The target is a Lon proteolytic domain-containing protein.

Target sequence: MKESAQIAHTVSRAILLEKDPENTFFANSKLHLHVPAGATPKDGPSGCTMITSLLSLATKRLVRKDLAMTGEVTLTGRILPIGGVKEKTIAARRSEVKTIIFPAANRRDFDELADNVKEGLDVYFVDDYSQIYELAFGSNGHSQS

Starting minibinder: DDIYFVWLLDPDDPRHVLFSVMFPRDGSPFVLTDADGPIQTFGSLEELRRELERRDPEAARRLIRRIRRFLR

The two are predicted to dock like this:
């Protein structure tokens, strides 16, 4: 868990350096994770979510409205598959999410869901965090650019 | 800037994260996530508090109290 958050911080720093090299938000920054002592939570925010949150803080840009995502991210920015695609899809619909991003390796898991579970969602499959950046922070009203 | 990432666990199931909030030491903005919902940004602690209170007043009290310990 703490390692996952540190990876997200490291990846976010690399991305910001590439995207906006004059932005010093991550210069000498430290990430302080506060989880109750002795707890071993199993379902905290994904690596993708943590990176997107950090970049939103750093860039002062809003995340695309009604967007959820899942997937763990390697130090090289690659997106790893997750479990529980059905459960995450159902939960996203209940939270009025309109767009959900899944790892590309989970495409089959999603395709196997019943049509009524999938209905009403815009779904994107990604294998690298750079693809998430464009979906999350693309220009408002110009998400296809 | 130091970045705080604070998790509030479900008191009935401490393996489940109820809410998580990310914020800089300077106290703006606040990025809220729950397990499967959208990523939400708030410009102030009070805006975050109002949304949390709407969803779960007891959780709001607990999480806001923890966040305040890290602000200047």

All structures and binding effects here come from computation, not measurement.

## Mutant 1

The binder changes F to L at position 5 and R to L at position 15. F5, on its first strand, packs against target L33, P45 and M50, while R15, in a loop, sits near the like-charged target K42.

The predicted outcome is no real change in binding, so the starting design remains the current lead. L5 keeps its backbone hydrogen bonds but packs only on target L33, and L15 removes the charge repulsion. The effects may cancel.

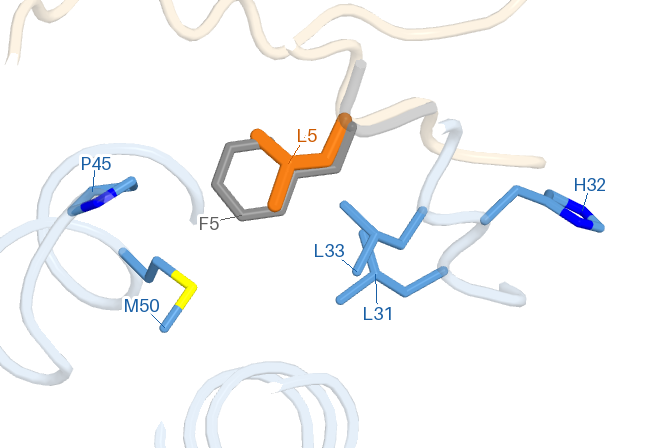
F to L at position 5 near target L33, P45 and M50, with the old side chain gray, the new one orange and target residues blue. Only one of the repeated predictions is pictured each time, with dashes for its possible hydrogen bonds; the description keeps to bonds found in a majority of the models.

## Mutant 2

Next come F to M at position 5, again beside target L33, P45 and M50, and G to Y at position 43, a loop site with no steady target contact.

Predicted affinity increases, and this mutant becomes the current lead. M5 packs against target L31, L33 and M50, while Y43 only grazes target L62. Flexible methionine may fit this hydrophobic patch better, though neither mutation is tested alone.

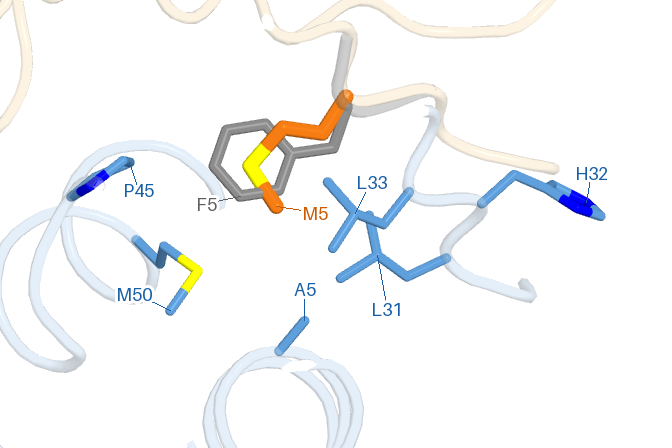
F to M at position 5, with target L31, L33, P45 and M50.

## Mutant 3

This mutant has M to Y at position 5 and L to M at position 9. M5 touches target L31, L33 and M50, and L9 rests on target P36 and P41.

Judged against the current lead, the pair confers no change in predicted binding and is set aside. Y5 loses target L31 while M9 adds target A39, possibly an even trade.

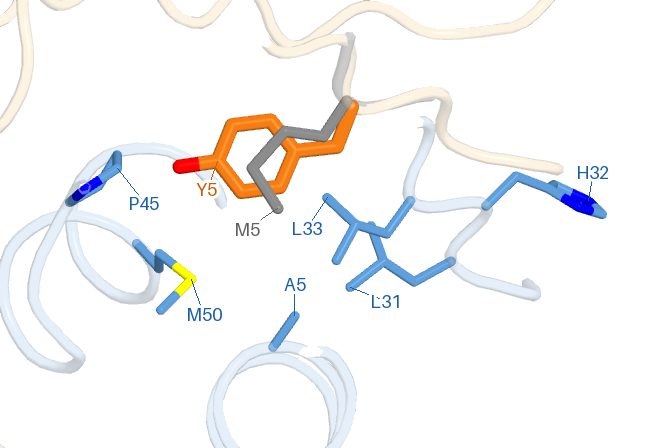
M to Y at position 5, with target L31, L33 and M50.

## Mutant 4

The mutations are M to E at position 22 and D to E at position 36. M22, on the second strand, lies against target helix residues S53, L54 and L57. D36, in a loop, forms a salt bridge with target K88.

Honestly, this mutant looks like a step backward in the predictions. E22 hydrogen bonds to target S53 but loses L57, and E36 gives up the salt bridge. Placing a charge against leucines is probably costly.

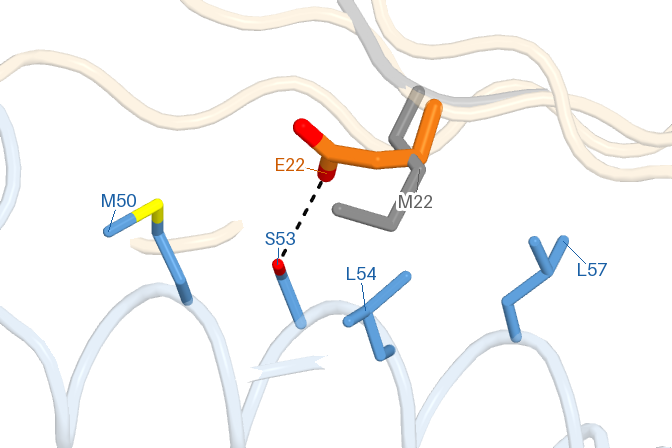
M to E at position 22, with target S53, L54 and L57.

## Mutant 5

Here we have D to E at position 1 and Y to W at position 43. D1 brushes target F25, S29 and K30, and Y43 brushes target L62.

The computed outcome is essentially unchanged binding, and the current lead stays. E1 remains loosely engaged, while W43 packs on target K60 and L62. These contacts may be too peripheral to matter.

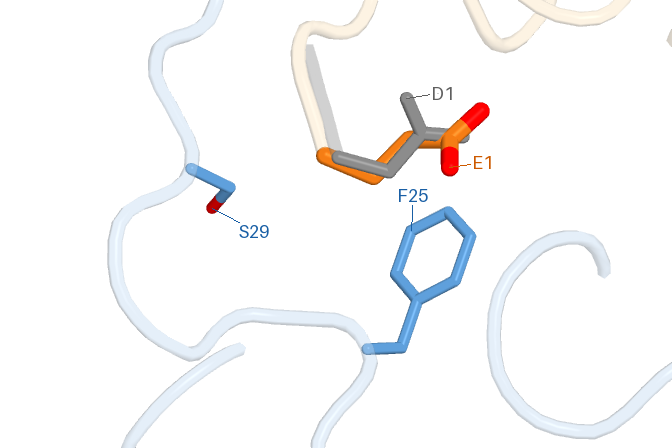
D to E at position 1, with target F25 and S29.

## Mutant 6

This pair is V to A at position 31 and A to E at position 35. V31, on the third strand, contacts target S53 and L57, and A35 contacts target G44.

Modelled affinity is maintained, with no change of lead. A31 loses target S53, and E35 approaches the like-charged target D43. New packing elsewhere, including binder M22 on target M50, may compensate.

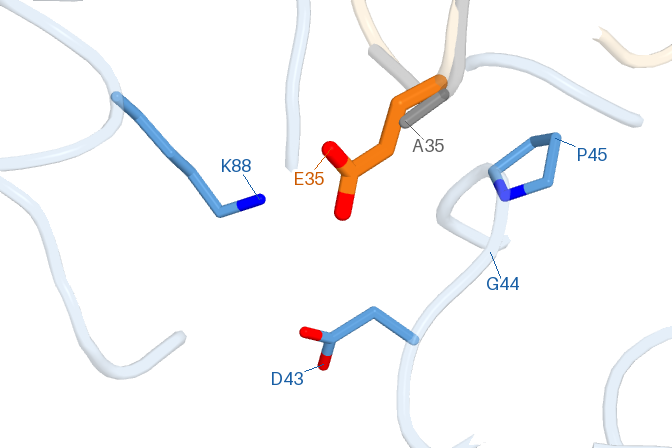
A to E at position 35, with target D43, G44 and P45.

## Mutant 7

The binder takes D to W at position 2 and S to W at position 20. D2 hydrogen bonds to target H32 and the K30 backbone, while S20 sits against target P45.

Against the current lead, these mutations confer diminished predicted binding. W2 packs along target K30 to H32 without those hydrogen bonds. W20 lies on target G44 and P45, and binder W7 loses P45, which suggests crowding.

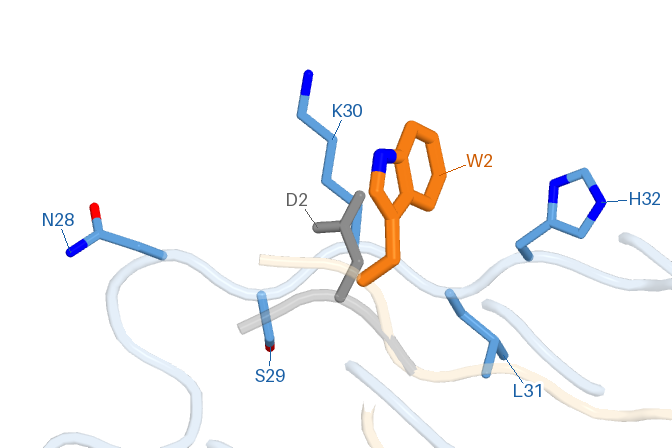
D to W at position 2, with target K30, L31 and H32.

## Mutant 8

This mutant combines Y to V at position 4, W to H at position 7 and I to V at position 39. Y4 packs on target H32, W7 on target M1, L33, V35, P41 and P45, and I39 on target T49, T52 and V63.

As modelled, it looks like a setback. V4 hardly reaches target H32, H7 loses P41, and V39 keeps only V63. All three side chains shrink, so lost packing is the likely cause.

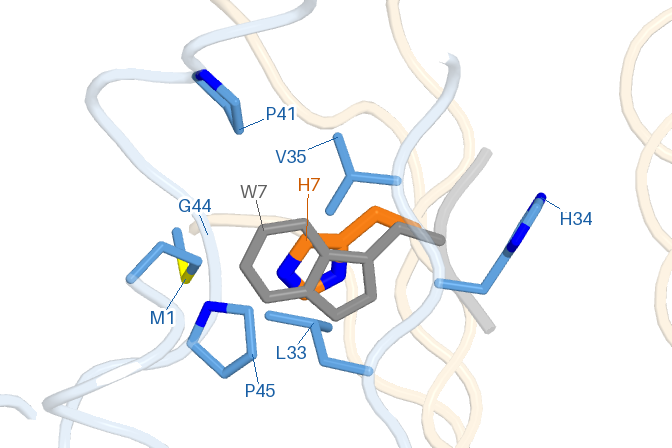
W to H at position 7, with target M1, L33, V35, P41 and P45.

## Mutant 9

The mutations are D to P at position 1, R to E at position 15 and F to I at position 70. D1 skims target F25, S29 and K30, R15 sits beside target K42, and F70, on a helix, touches target H34.

The predicted outcome is a gain in binding, making this the current lead. P1 packs on target F25 and S29 and forms a backbone hydrogen bond with K30. E15 ends the repulsion with target K42, and I70 keeps H34. The firmer terminus and reversed charge may both help, but their shares are unknown.

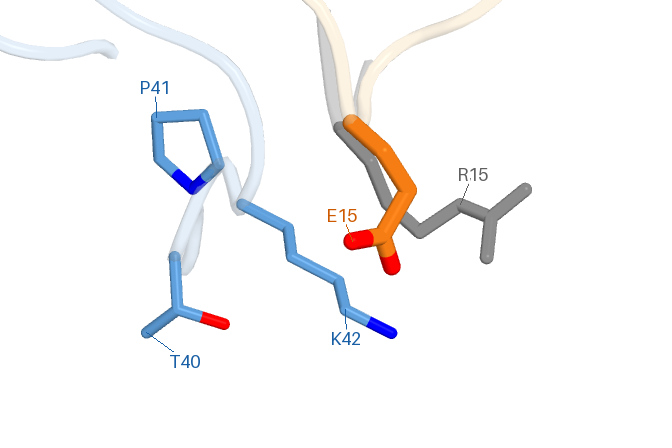
R to E at position 15, with target T40, P41 and K42.

## Mutant 10

Next are D to E at position 2, A to Q at position 35 and D to Q at position 36. D2 hydrogen bonds to target H32, and A35 grazes target G44, P45 and T49. D36 now hydrogen bonds to target S46, T49 and T70 alongside its K88 salt bridge.

Predicted affinity holds steady, and the current lead stays. E2 keeps the H32 bond, while Q36 trades its polar network for packing on target A91. A new hydrogen bond from Q35 to the target D43 backbone may offset that.

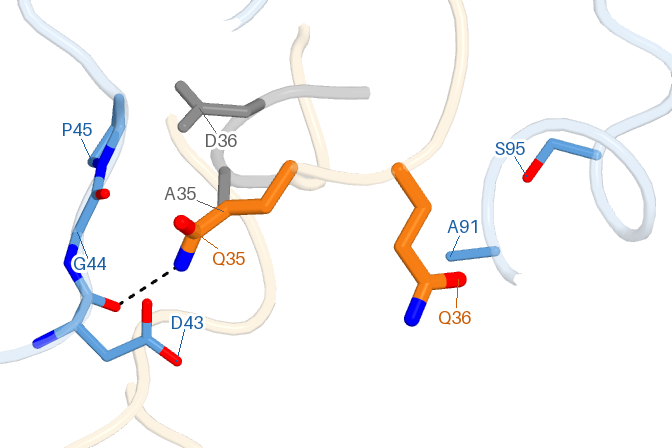
D to Q at position 36 and A to Q at position 35, with the old binder laid onto the new pose near target D43, G44, P45 and A91.

## Mutant 11

This mutant carries W to F at position 7, P to G at position 29 and D to F at position 36. W7 reaches from target M1 to P41 and P45, P29 rests on target L57, and D36 holds its polar network.

Judged against the current lead, the set confers no change in computed binding and is not kept. F7 loses target P41 and G29 barely meets L57. F36, however, packs on target A68, M69, T70, K88, A92 and I100, so hydrophobic contact may substitute for the polar bonds.

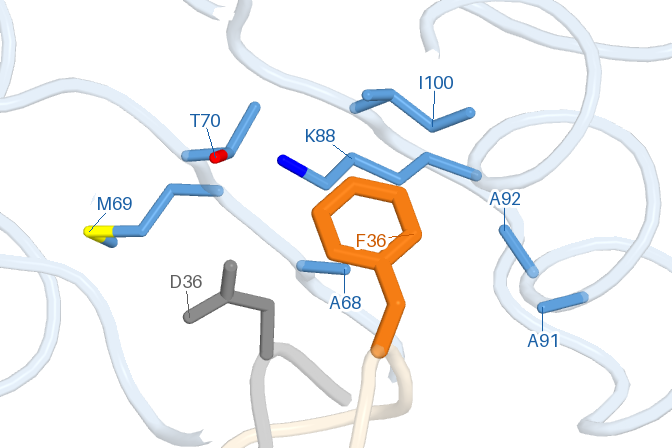
D to F at position 36, with target A68, M69, T70, K88, A92 and I100.

## Mutant 12

The binder changes M to F at position 5 and P to K at position 29. M5 packs on target L33 and M50, and P29 on target L57.

Honestly, the prediction looks like a step backward. F5 adds target P45 and K29 hydrogen bonds to target S56, so these contacts don't explain it. The result fits a preference for methionine over phenylalanine, but losing proline's rigidity could also matter.

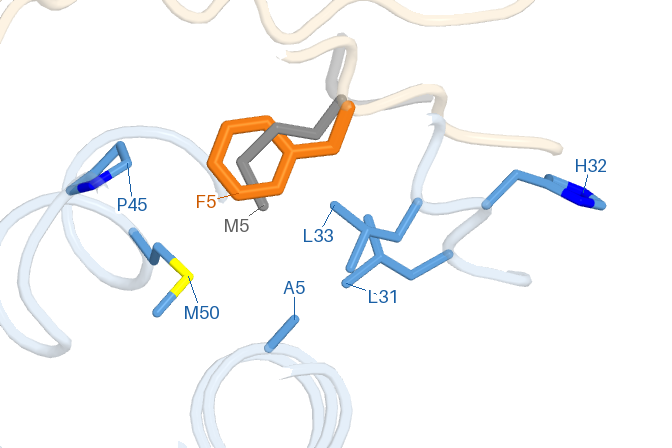
M to F at position 5, with target L33, P45 and M50.

## Mutant 13

Here the mutations are E to Q at position 15, P to I at position 38 and R to Y at position 66. E15 makes backbone hydrogen bonds with target K42 and D43, P38 touches target V97, and R66 skims target V35 and P36.

The modelled outcome is no real change in binding, so the current lead stands. Q15 still bonds to both target residues, I38 adds target A68, and Y66 hydrogen bonds to target H34. Binder H16 and V17 lose hydrogen bonds to target D43, perhaps cancelling the gains.

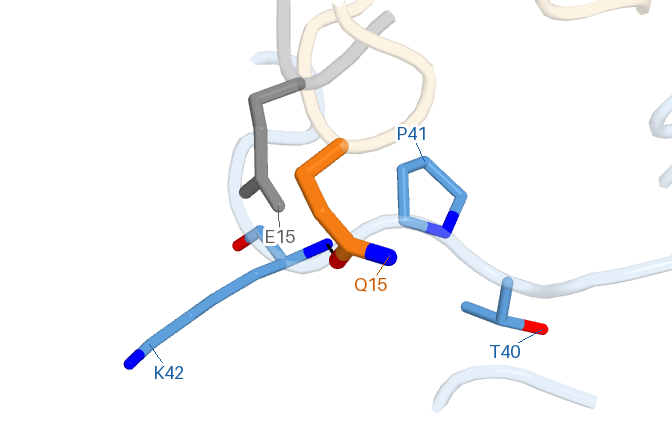
E to Q at position 15, with target T40, P41 and K42.

## Mutant 14

This set is I to D at position 3, L to M at position 9 and D to Y at position 36. I3 nestles among target F25, L31 and L54, L9 touches target P36 and P41, and D36 bonds to target S46, T49, T70 and K88.

Predicted affinity decreases relative to the current lead. D3 loses both leucines, M9 keeps both prolines, and Y36 swaps the polar network for packing on target K88 and A91. Since other replacements at 36 were tolerated, the charge in a hydrophobic site at position 3 is the stronger suspect.

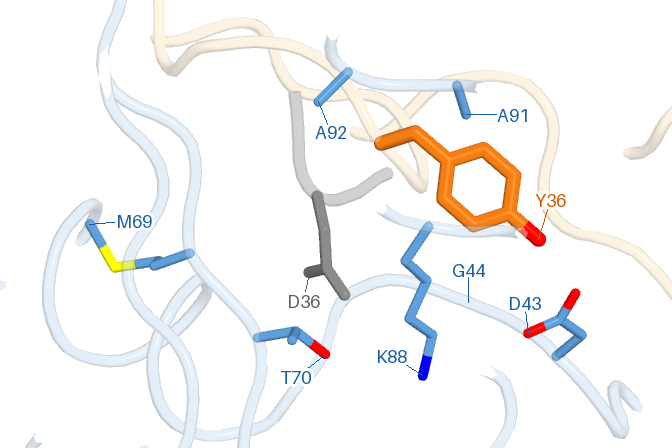
D to Y at position 36, with target T70, K88 and A91.

## Mutant 15

The pair is L to V at position 9 and S to T at position 20. L9 lies on target P36 and P41, and S20 just reaches target P45.

Compared with the current lead, it confers weaker predicted binding. V9 keeps both prolines and T20 packs on target P45, so the local contacts offer little explanation. Elsewhere, binder P1 loses target S29 and K30, and binder V17 loses P45, hinting at a shifted fit.

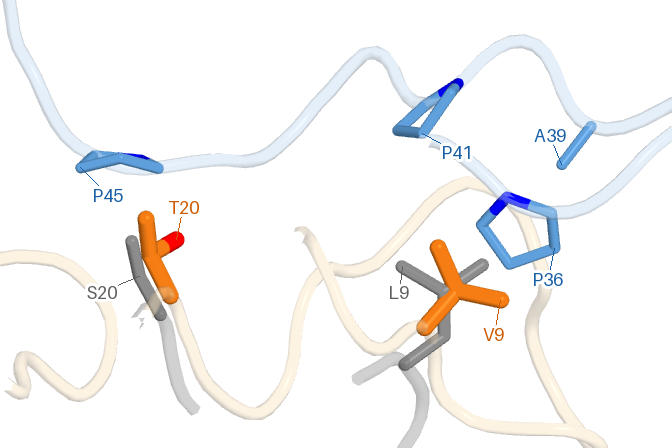
L to V at position 9 and S to T at position 20, with target P36, P41 and P45.

## Mutant 16

The binder takes D to E at position 2, W to F at position 7 and H to R at position 16. D2 bonds to target H32, W7's contacts include target P41, and H16 hydrogen bonds to the side chain and backbone of target D43.

In the predictions, this one looks like a loss. E2 keeps its bond, F7 loses target P41, and R16 touches target D43 without hydrogen bonding. E2 and F7 each appeared in neutral mutants, which points toward R16 without proving it.

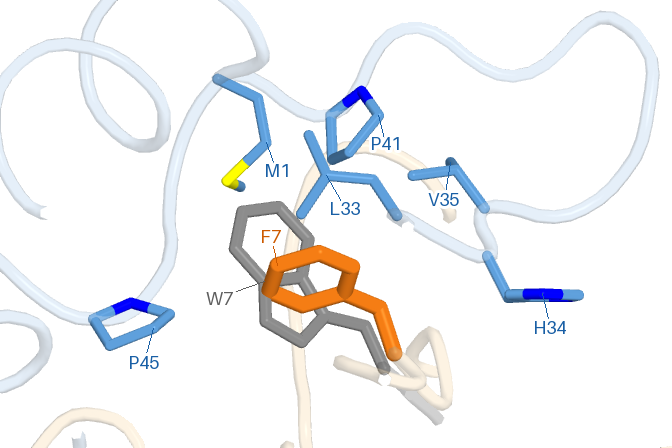
W to F at position 7, with target L33, V35, P41 and P45.

## What the predictions favor

The best design is mutant 9, with a confidently modelled interface and far better predicted binding than the start. It carries D to P at position 1, F to M at 5, R to E at 15, G to Y at 43 and F to I at 70.

Final sequence: PDIYMVWLLDPDDPEHVLFSVMFPRDGSPFVLTDADGPIQTFYSLEELRRELERRDPEAARRLIRRIRRILR

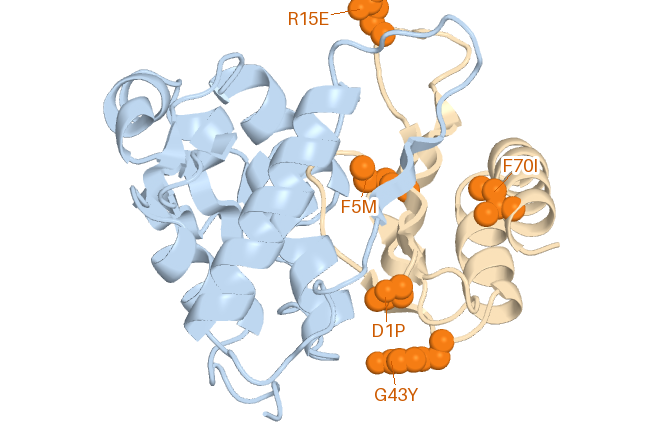
The final complex, with the target pale blue, the binder pale orange and side chains that differ from the start as orange spheres.

The predictions favor a first binder strand that pairs with the backbone of target K30, H32 and H34 and presents hydrophobic side chains: isoleucine at 3, methionine or perhaps tyrosine at 5, a large aromatic at 7, and leucine or methionine at 9. Binder M22 and I39 extend that packing onto the target helix spanning T49 to L57.

Among polar sites, they favor an acid at binder position 2 for target H32, an acidic or neutral residue at 15 beside target K42, and histidine at 16 for target D43. Position 36 appears to accept either aspartate's polar network or phenylalanine's packing.

Every mutant combines changes, so individual preferences are inferences. With that caveat, the predictions argue against charges at binder positions 3 and 22, tryptophans together at 2 and 20, and shrinking positions 4, 7 and 39 at once.